A bacterial carbonic anhydrase presents a difficult surface to a nanobody. The site lies on helices where acidic and basic side chains sit close together among a few nonpolar ones, so a binder must make close contact without burying an unpaired charge or setting like charges side by side. All structures and outcomes here are computed, and each effect comes from comparing predicted interfaces, with nothing measured.

Target sequence: MKTQTKFTQENLTPKDAHNILVEGNKRFVENLKAQRNLKEQVLETSKGQYPFAIILSCIDSRVPAELVFDQGIGDIFSARVAGNIINEDILGSMEYACKVAGSKIVVVMGHTKCGAVTAACKDVKLGNITPLLDKIMPAVKQSKVENNEVEVESVAKINVQLSIDRIRDESPILAEMEKNDEIEIVGAIYDVSSGKVDFL

Starting nanobody: QVKLQESGGGLVQPGESLTLSCAVSVRLFFLLGVGWYRQAPGKQREMVASIRYWGKINYLDSVKGRFTVSRDNTKNTVKLQMNSLKPEDTAIYYCNAQKYEGKDKYDYWGQGTQVTVSS

Backbone model:
């Protein structure tokens, strides 16, 4: 399978980009990984890159975006932060990916059994982890009010949804691109037990 | 439905202070963006101060350093502390709440409270 080129990226719609990720995860779950020559992809991308997506995921070692979506070198941007939270540098990376580099989809991907979500549910306080977890706390509170309990998997899903709201509010660039159908902004949950990505 | 009720307006002298308060009737108040807008006679309504649910605060440049916005998520209230008031701060002040439904942002408004700074 060949890496994205300028021509292929330019001719993808946001819906096409979404479907590529869906089919890639289907191959991953079915253990039908596409054949790639990674050394050739290094050479092919040495002159430039044309990634079709940016994926925000947790630092959890079980959730490498290129593997779970069965993508090659040069196909996607990967951003990682504990709890897949939004901050200024993550927003800047997303704006670069979409506005400058031509990516067609932003994915905010949470996952099951997330350590950061679990720590937020327990209201853990520790150094710089505290302000990181504070970005997850609105999802914890919403889960408590709506479900009458704090459940890690529900909080993980709500955290993704609230993070997308924050992207739209804090990035006029991405919000305008989404309004003009130049990109999609979507949420997803990766199940660490099955390898399946559920798009929200 | 979101219901907003302002209080604390009045007539003051230049350099004096006022505290505006807004009671917000809604189930998930802590998820709302909240703030204050104002409208002087013959002018457009303008944002004075806002707080997002994640804590980001914005101020109109002309009030920065004089006004402080705050929220109390246990009492469902929004407050505007207005210090060093000037005649140009004279306006009707409106409490605002913003709610997201998918890609759309909806605004809810109170009835307003008059602030008058004598010249």

Numbering runs sequentially along each chain. Initially, the binder's CDR1 lies against target residues Lys141, Gln142, Val145, Glu146 and Leu162. CDR2 reaches Pro138, Leu162, Arg166, Asp169 and Glu170, while CDR3 meets Asp165, Asp169 and Glu178. Each design makes one edit to the baseline, the best sequence so far.

## Design 1: G102K

When G102K is introduced into CDR3, predicted binding weakens. The glycine only grazes target Asp165 and Arg168, and with lysine the complex cannot be placed reliably. Lost backbone freedom or repulsion from Arg168 could be responsible, but the contacts cannot tell us. Glycine stays.

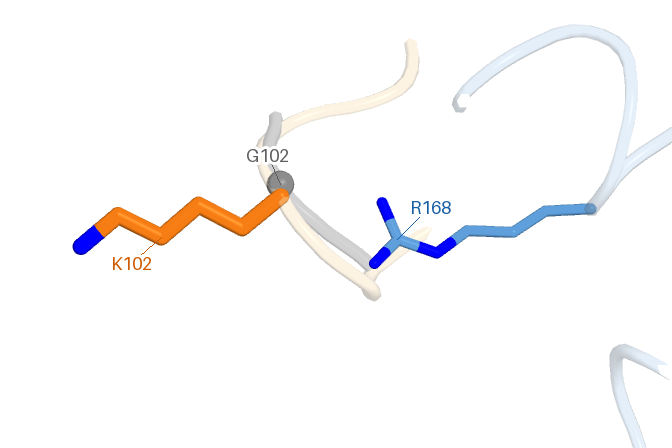
G102K is shown near target Arg168, with the old side chain in gray, the new one in orange and target residues in blue. Dashes in these pictures mark polar contacts in a single prediction; only those that persist from model to model count as bonds in the text.

## Design 2: F30L

The F30L variant is predicted to bind far better. In CDR1, phenylalanine rests against target Lys141 and Gln142, whereas leucine touches only Gln142. Binder Leu28 loses target Val145 and binder Leu31 loses Gln142 and Leu162, but binder Leu32 gains Asp165 and Asp169. The smaller side chain seems to let the loop settle differently. F30L enters the baseline.

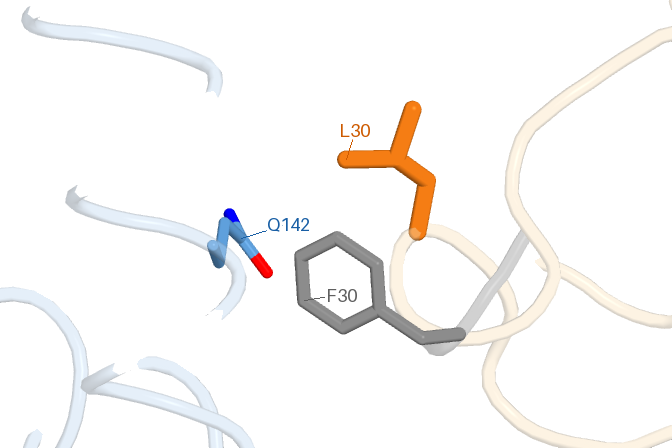
F30L is shown beside target Gln142, with the old binder laid onto the new pose.

## Design 3: Y100R

Computed affinity after Y100R stands below that of the baseline. The CDR3 tyrosine lies against both target Asp165 and Arg168. Arginine forms a salt bridge with the former but brings positive charge close to the latter. The pose shifts, and although binder Leu30, Trp54 and Lys56 gain contacts, Leu32 loses target Asp169. Repulsion and the missing ring plausibly outweigh the new ion pair, and tyrosine is kept.

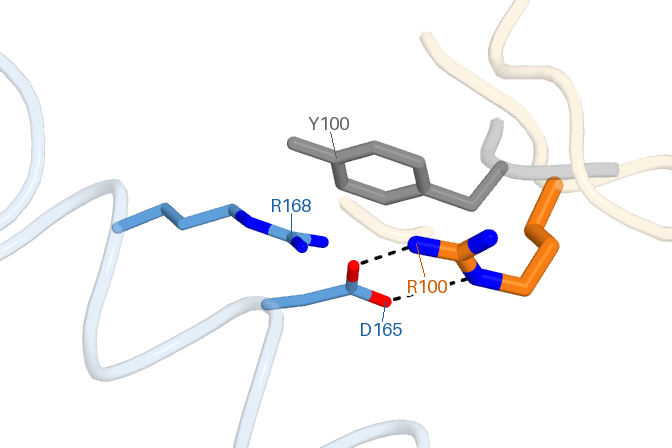
Y100R is shown with target Asp165 and Arg168, the old binder superimposed on the new pose.

## Design 4: F29N

F29N underperforms the baseline in the prediction. The CDR1 phenylalanine spans target Lys141, Gln142 and Val145, which asparagine only brushes, and binder Leu32 loses Asp165. A small polar amide is probably a poor substitute for a broad ring against valine and the carbon stems of lysine and glutamine. The edit is dropped.

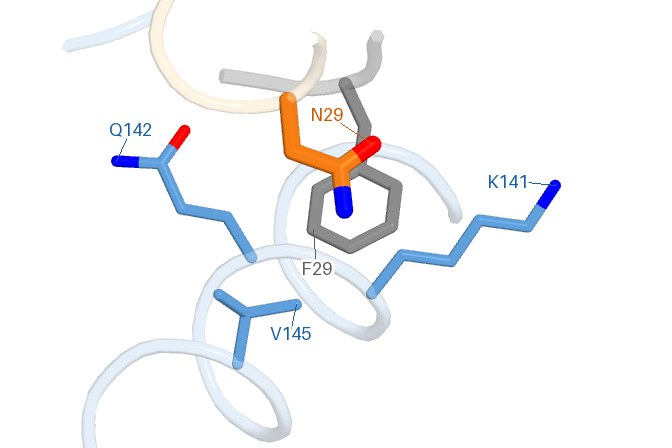
F29N is shown with target Lys141, Gln142 and Val145.

## Design 5: K103Y

With K103Y, expected binding is far weaker than that of the baseline. The CDR3 lysine touches target Glu178, while the tyrosine variant yields no trustworthy arrangement of the complex. A flexible, positive side chain may suit this spot better than a rigid ring, though the mechanism is unresolved. Lysine remains.

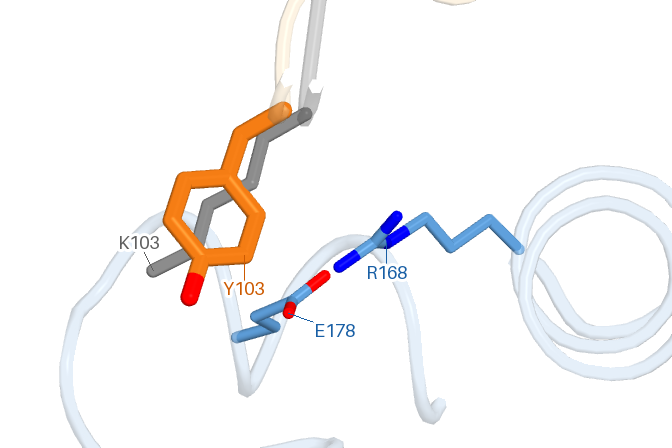
K103Y is shown with target Arg168 and Glu178.

## Design 6: Y53A

Introducing Y53A into CDR2 weakens modelled binding. Tyrosine contacts target Pro138 and Leu162 and hydrogen bonds to the Leu162 backbone, whereas alanine hardly reaches either. Binder Trp54 gains contact with Asp165 and a hydrogen bond to Glu170, but Leu32 loses Asp169. A methyl group appears too small to cover this nonpolar patch, and the baseline is unchanged.

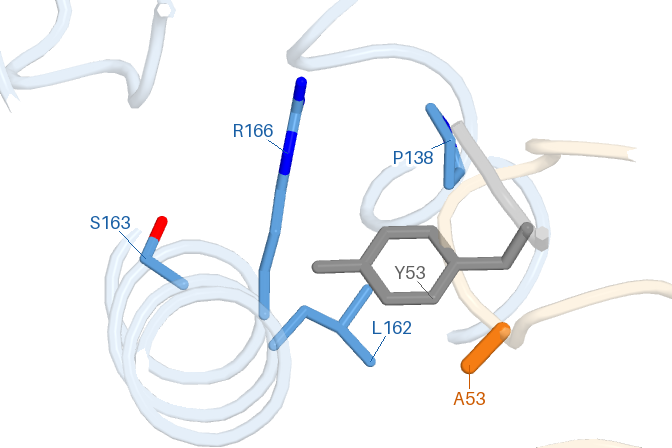
Y53A is shown among target Pro138, Leu162, Ser163 and Arg166.

## Design 7: F29L

The F29L variant is expected to bind less well. Of the phenylalanine's three target partners, Lys141, Gln142 and Val145, leucine holds only Lys141. Binder Leu30 picks up Glu146, while Leu32 loses Asp165. Nonpolar character alone seems insufficient here without the breadth of the ring, so Phe29 stays.

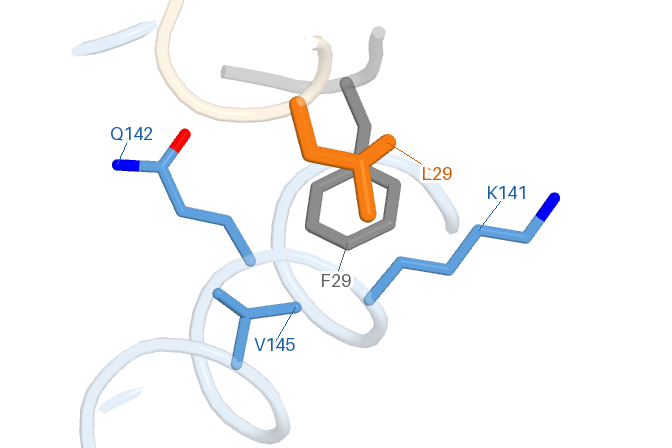
F29L is shown against target Lys141, Gln142 and Val145.

## Design 8: R52Q

Predicted affinity after R52Q falls below the baseline. The CDR2 arginine lies against target Asp169 and forms a salt bridge with it. Glutamine still offers a hydrogen bond, but a neutral amide likely holds the carboxylate less firmly than a charged group does. The edit is discarded.

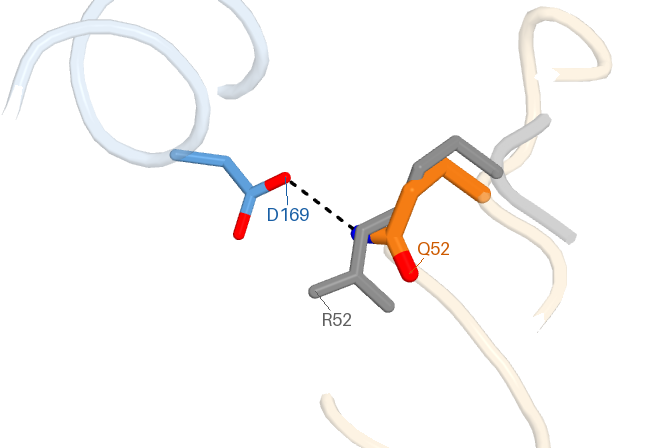
R52Q is shown next to target Asp169.

## Design 9: R52H

R52H ranks far below the baseline in predicted binding. The arginine's salt bridge to target Asp169 gives way to a complex too uncertain to interpret. Histidine is shorter and mostly uncharged at neutral pH, so it may supply neither the reach nor the charge. Arginine is retained.

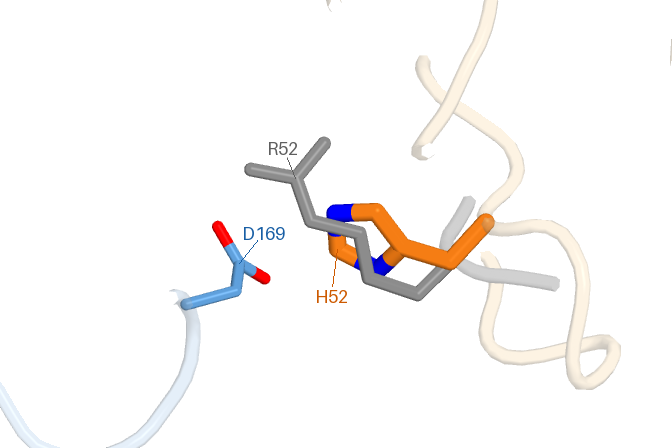
R52H is shown beside target Asp169.

## Design 10: R52S

For R52S, computed binding is far weaker than that of the baseline. Again the arginine that pairs with target Asp169 is removed, and no dependable pose emerges. Taken together, the three replacements suggest that both length and charge matter, with glutamine preserving some of the reach. Arg52 stays.

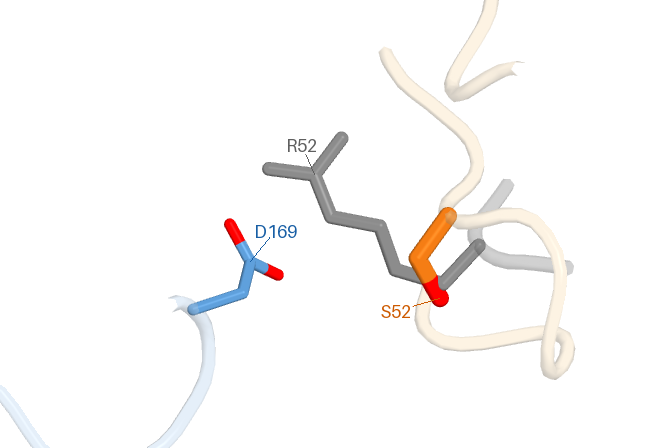
R52S is shown with target Asp169.

## Design 11: Y53L

When Y53L is introduced, predicted binding improves. Leucine keeps target Pro138 but gives up the tyrosine's contact and hydrogen bond with Leu162. Binder Trp54 leaves Asp169 and Glu170 for Lys135, hydrogen bonding to its backbone, and the backbone of binder Phe29 gains a hydrogen bond to Gln142. The salt bridge from binder Lys56 to Glu170 is lost.

Unlike alanine, leucine appears large enough to cover the proline, while leaving its neighbours more room to rearrange than tyrosine does. Y53L joins F30L in the baseline.

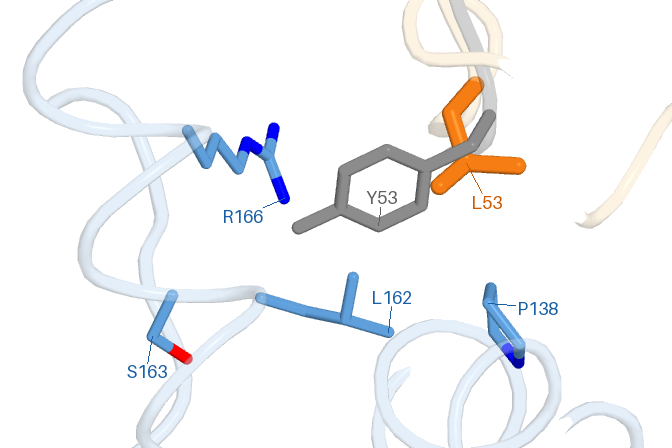
Y53L is shown among target Pro138, Leu162, Ser163 and Arg166.

## Design 12: L32A

The L32A variant is modelled to bind far worse. The CDR1 leucine rests against target Asp165 and Asp169, whereas alanine makes no lasting contact. Binder Phe29 also loses Lys141 and Gln142, including the hydrogen bond, despite gains by Leu30, Leu31 and Arg52. Bulk at position 32 probably helps seat the whole loop, and the edit is rejected.

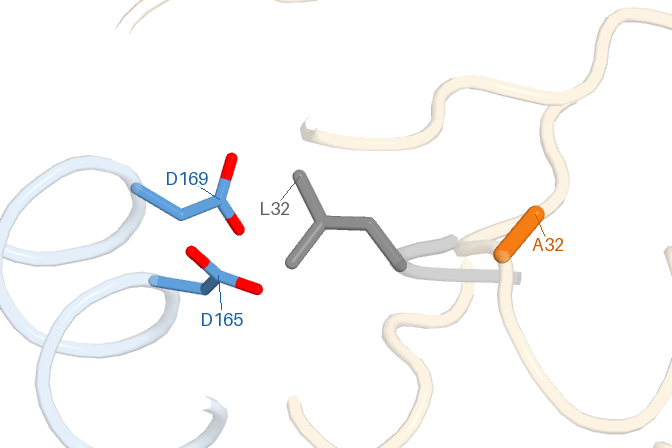
L32A is shown with target Asp165 and Asp169.

## Design 13: L53I

Expected affinity after L53I is lower than that of the baseline. Both isomers touch target Pro138 from CDR2, so the contacts do not explain the difference. Branching nearer the backbone may fit less comfortably here. Leucine is kept.

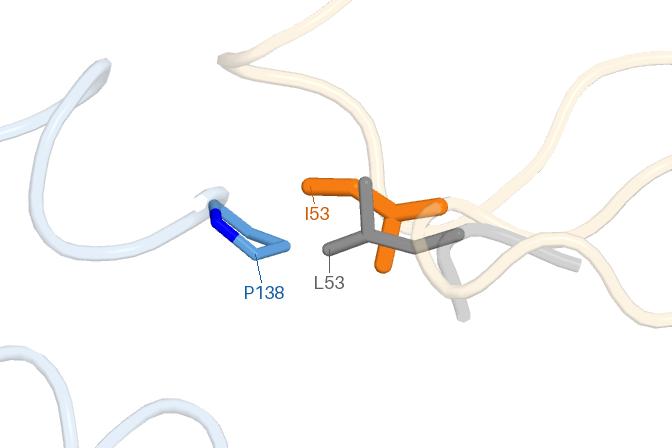
L53I is shown against target Pro138.

## Design 14: L32I

L32I outperforms the baseline in the prediction. Isoleucine meets the same target residues as leucine, Asp165 and Asp169, so the contacts again leave the result unexplained. It preserves the bulk that alanine lacks and may fit the helix more snugly. L32I is carried forward with F30L and Y53L.

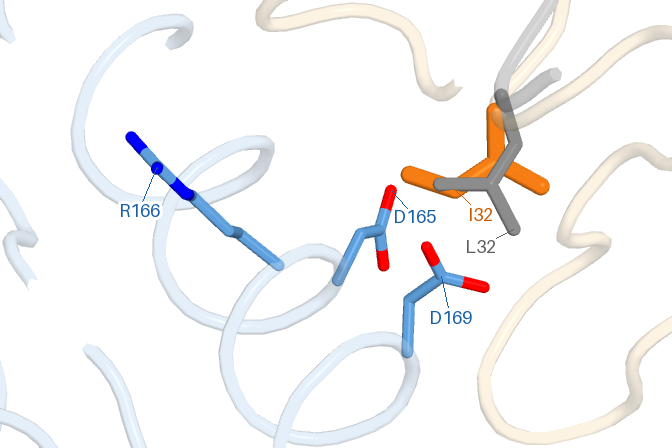
L32I is shown with target Asp165, Arg166 and Asp169.

## Design 15: Y100D

With Y100D, predicted binding is far weaker than that of the baseline. The tyrosine's contacts with target Asp165 and Arg168 give way to a negative charge close to Asp165. Binder Trp54 gains Asp165 but loses its hydrogen bond to the Lys135 backbone. As with arginine at this position, the new charge meets a like charge, which suggests why a neutral ring suits it. Tyr100 remains.

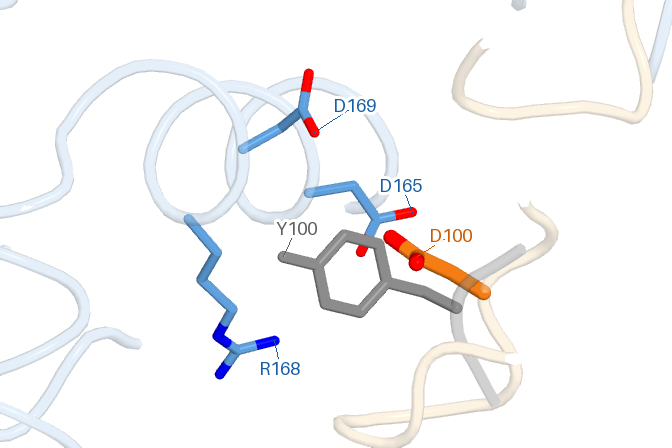
Y100D is shown with target Asp165, Arg168 and Asp169.

## Design 16: F29E

Introducing F29E weakens computed binding. Glutamate only skims target Lys141, Gln142 and Val145, forms no salt bridge with the lysine, and lacks the backbone hydrogen bond to Gln142. Binder Leu53 gains Leu162, while Trp54 loses its hydrogen bond to Lys135. Like asparagine and leucine, glutamate apparently cannot replace the ring's coverage, and it is not adopted.

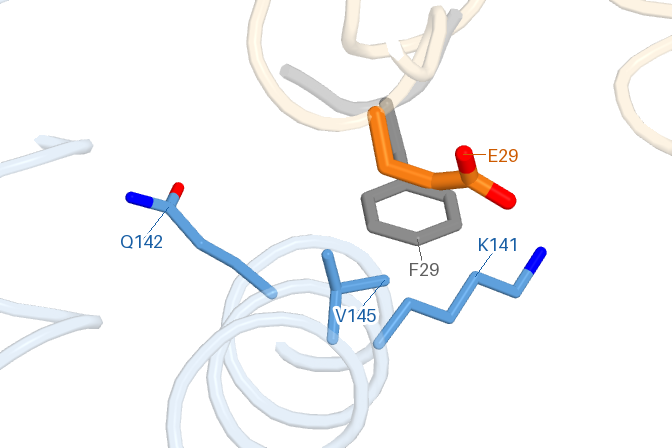
F29E is shown with target Lys141, Gln142 and Val145.

## What the target asks of a binder

The best sequence is design 14, which combines F30L, L32I and Y53L. It is predicted to bind far better than the starting nanobody, and its interface is modelled with confidence.

Final nanobody: QVKLQESGGGLVQPGESLTLSCAVSVRLFLLIGVGWYRQAPGKQREMVASIRLWGKINYLDSVKGRFTVSRDNTKNTVKLQMNSLKPEDTAIYYCNAQKYEGKDKYDYWGQGTQVTVSS

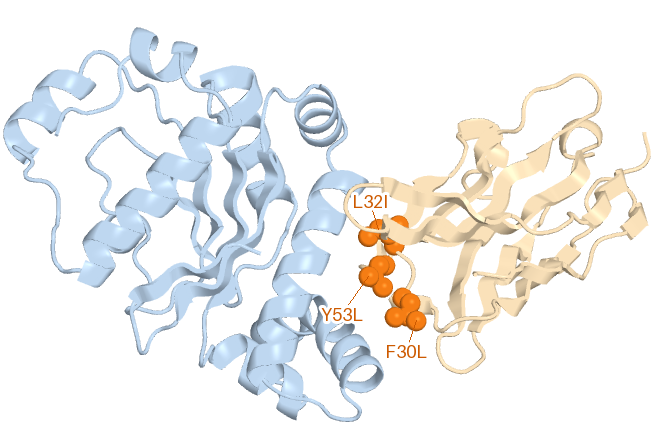
The whole final complex is shown with the target in pale blue, the binder in pale orange and the side chains that differ from the start as orange spheres.

The predictions favor nonpolar side chains of carefully matched shape, even on this charged surface. In the binder's CDR1, that means a phenylalanine ring at 29 across target Lys141, Gln142 and Val145, leucine at 30 against Gln142, and isoleucine at 32 against Asp165 and Asp169. In CDR2, leucine at 53 covers target Pro138, while Trp54, which is never edited, contacts Lys135, Leu162 and Arg166.

Charge is favored where it has a clear partner. Target Asp169 forms salt bridges with binder Arg52 and with the untested Lys105. In CDR3, the predictions prefer neutral Tyr100 against target Asp165 and Arg168, glycine at 102, and lysine at 103, which finally rests against Arg168. They disfavor either charge at 100, trimming 32 or 53 to alanine, and giving up the ring at 29 or the arginine at 52. Leucine and isoleucine should not be assumed interchangeable, since the modelled preference runs one way at 32 and the other at 53.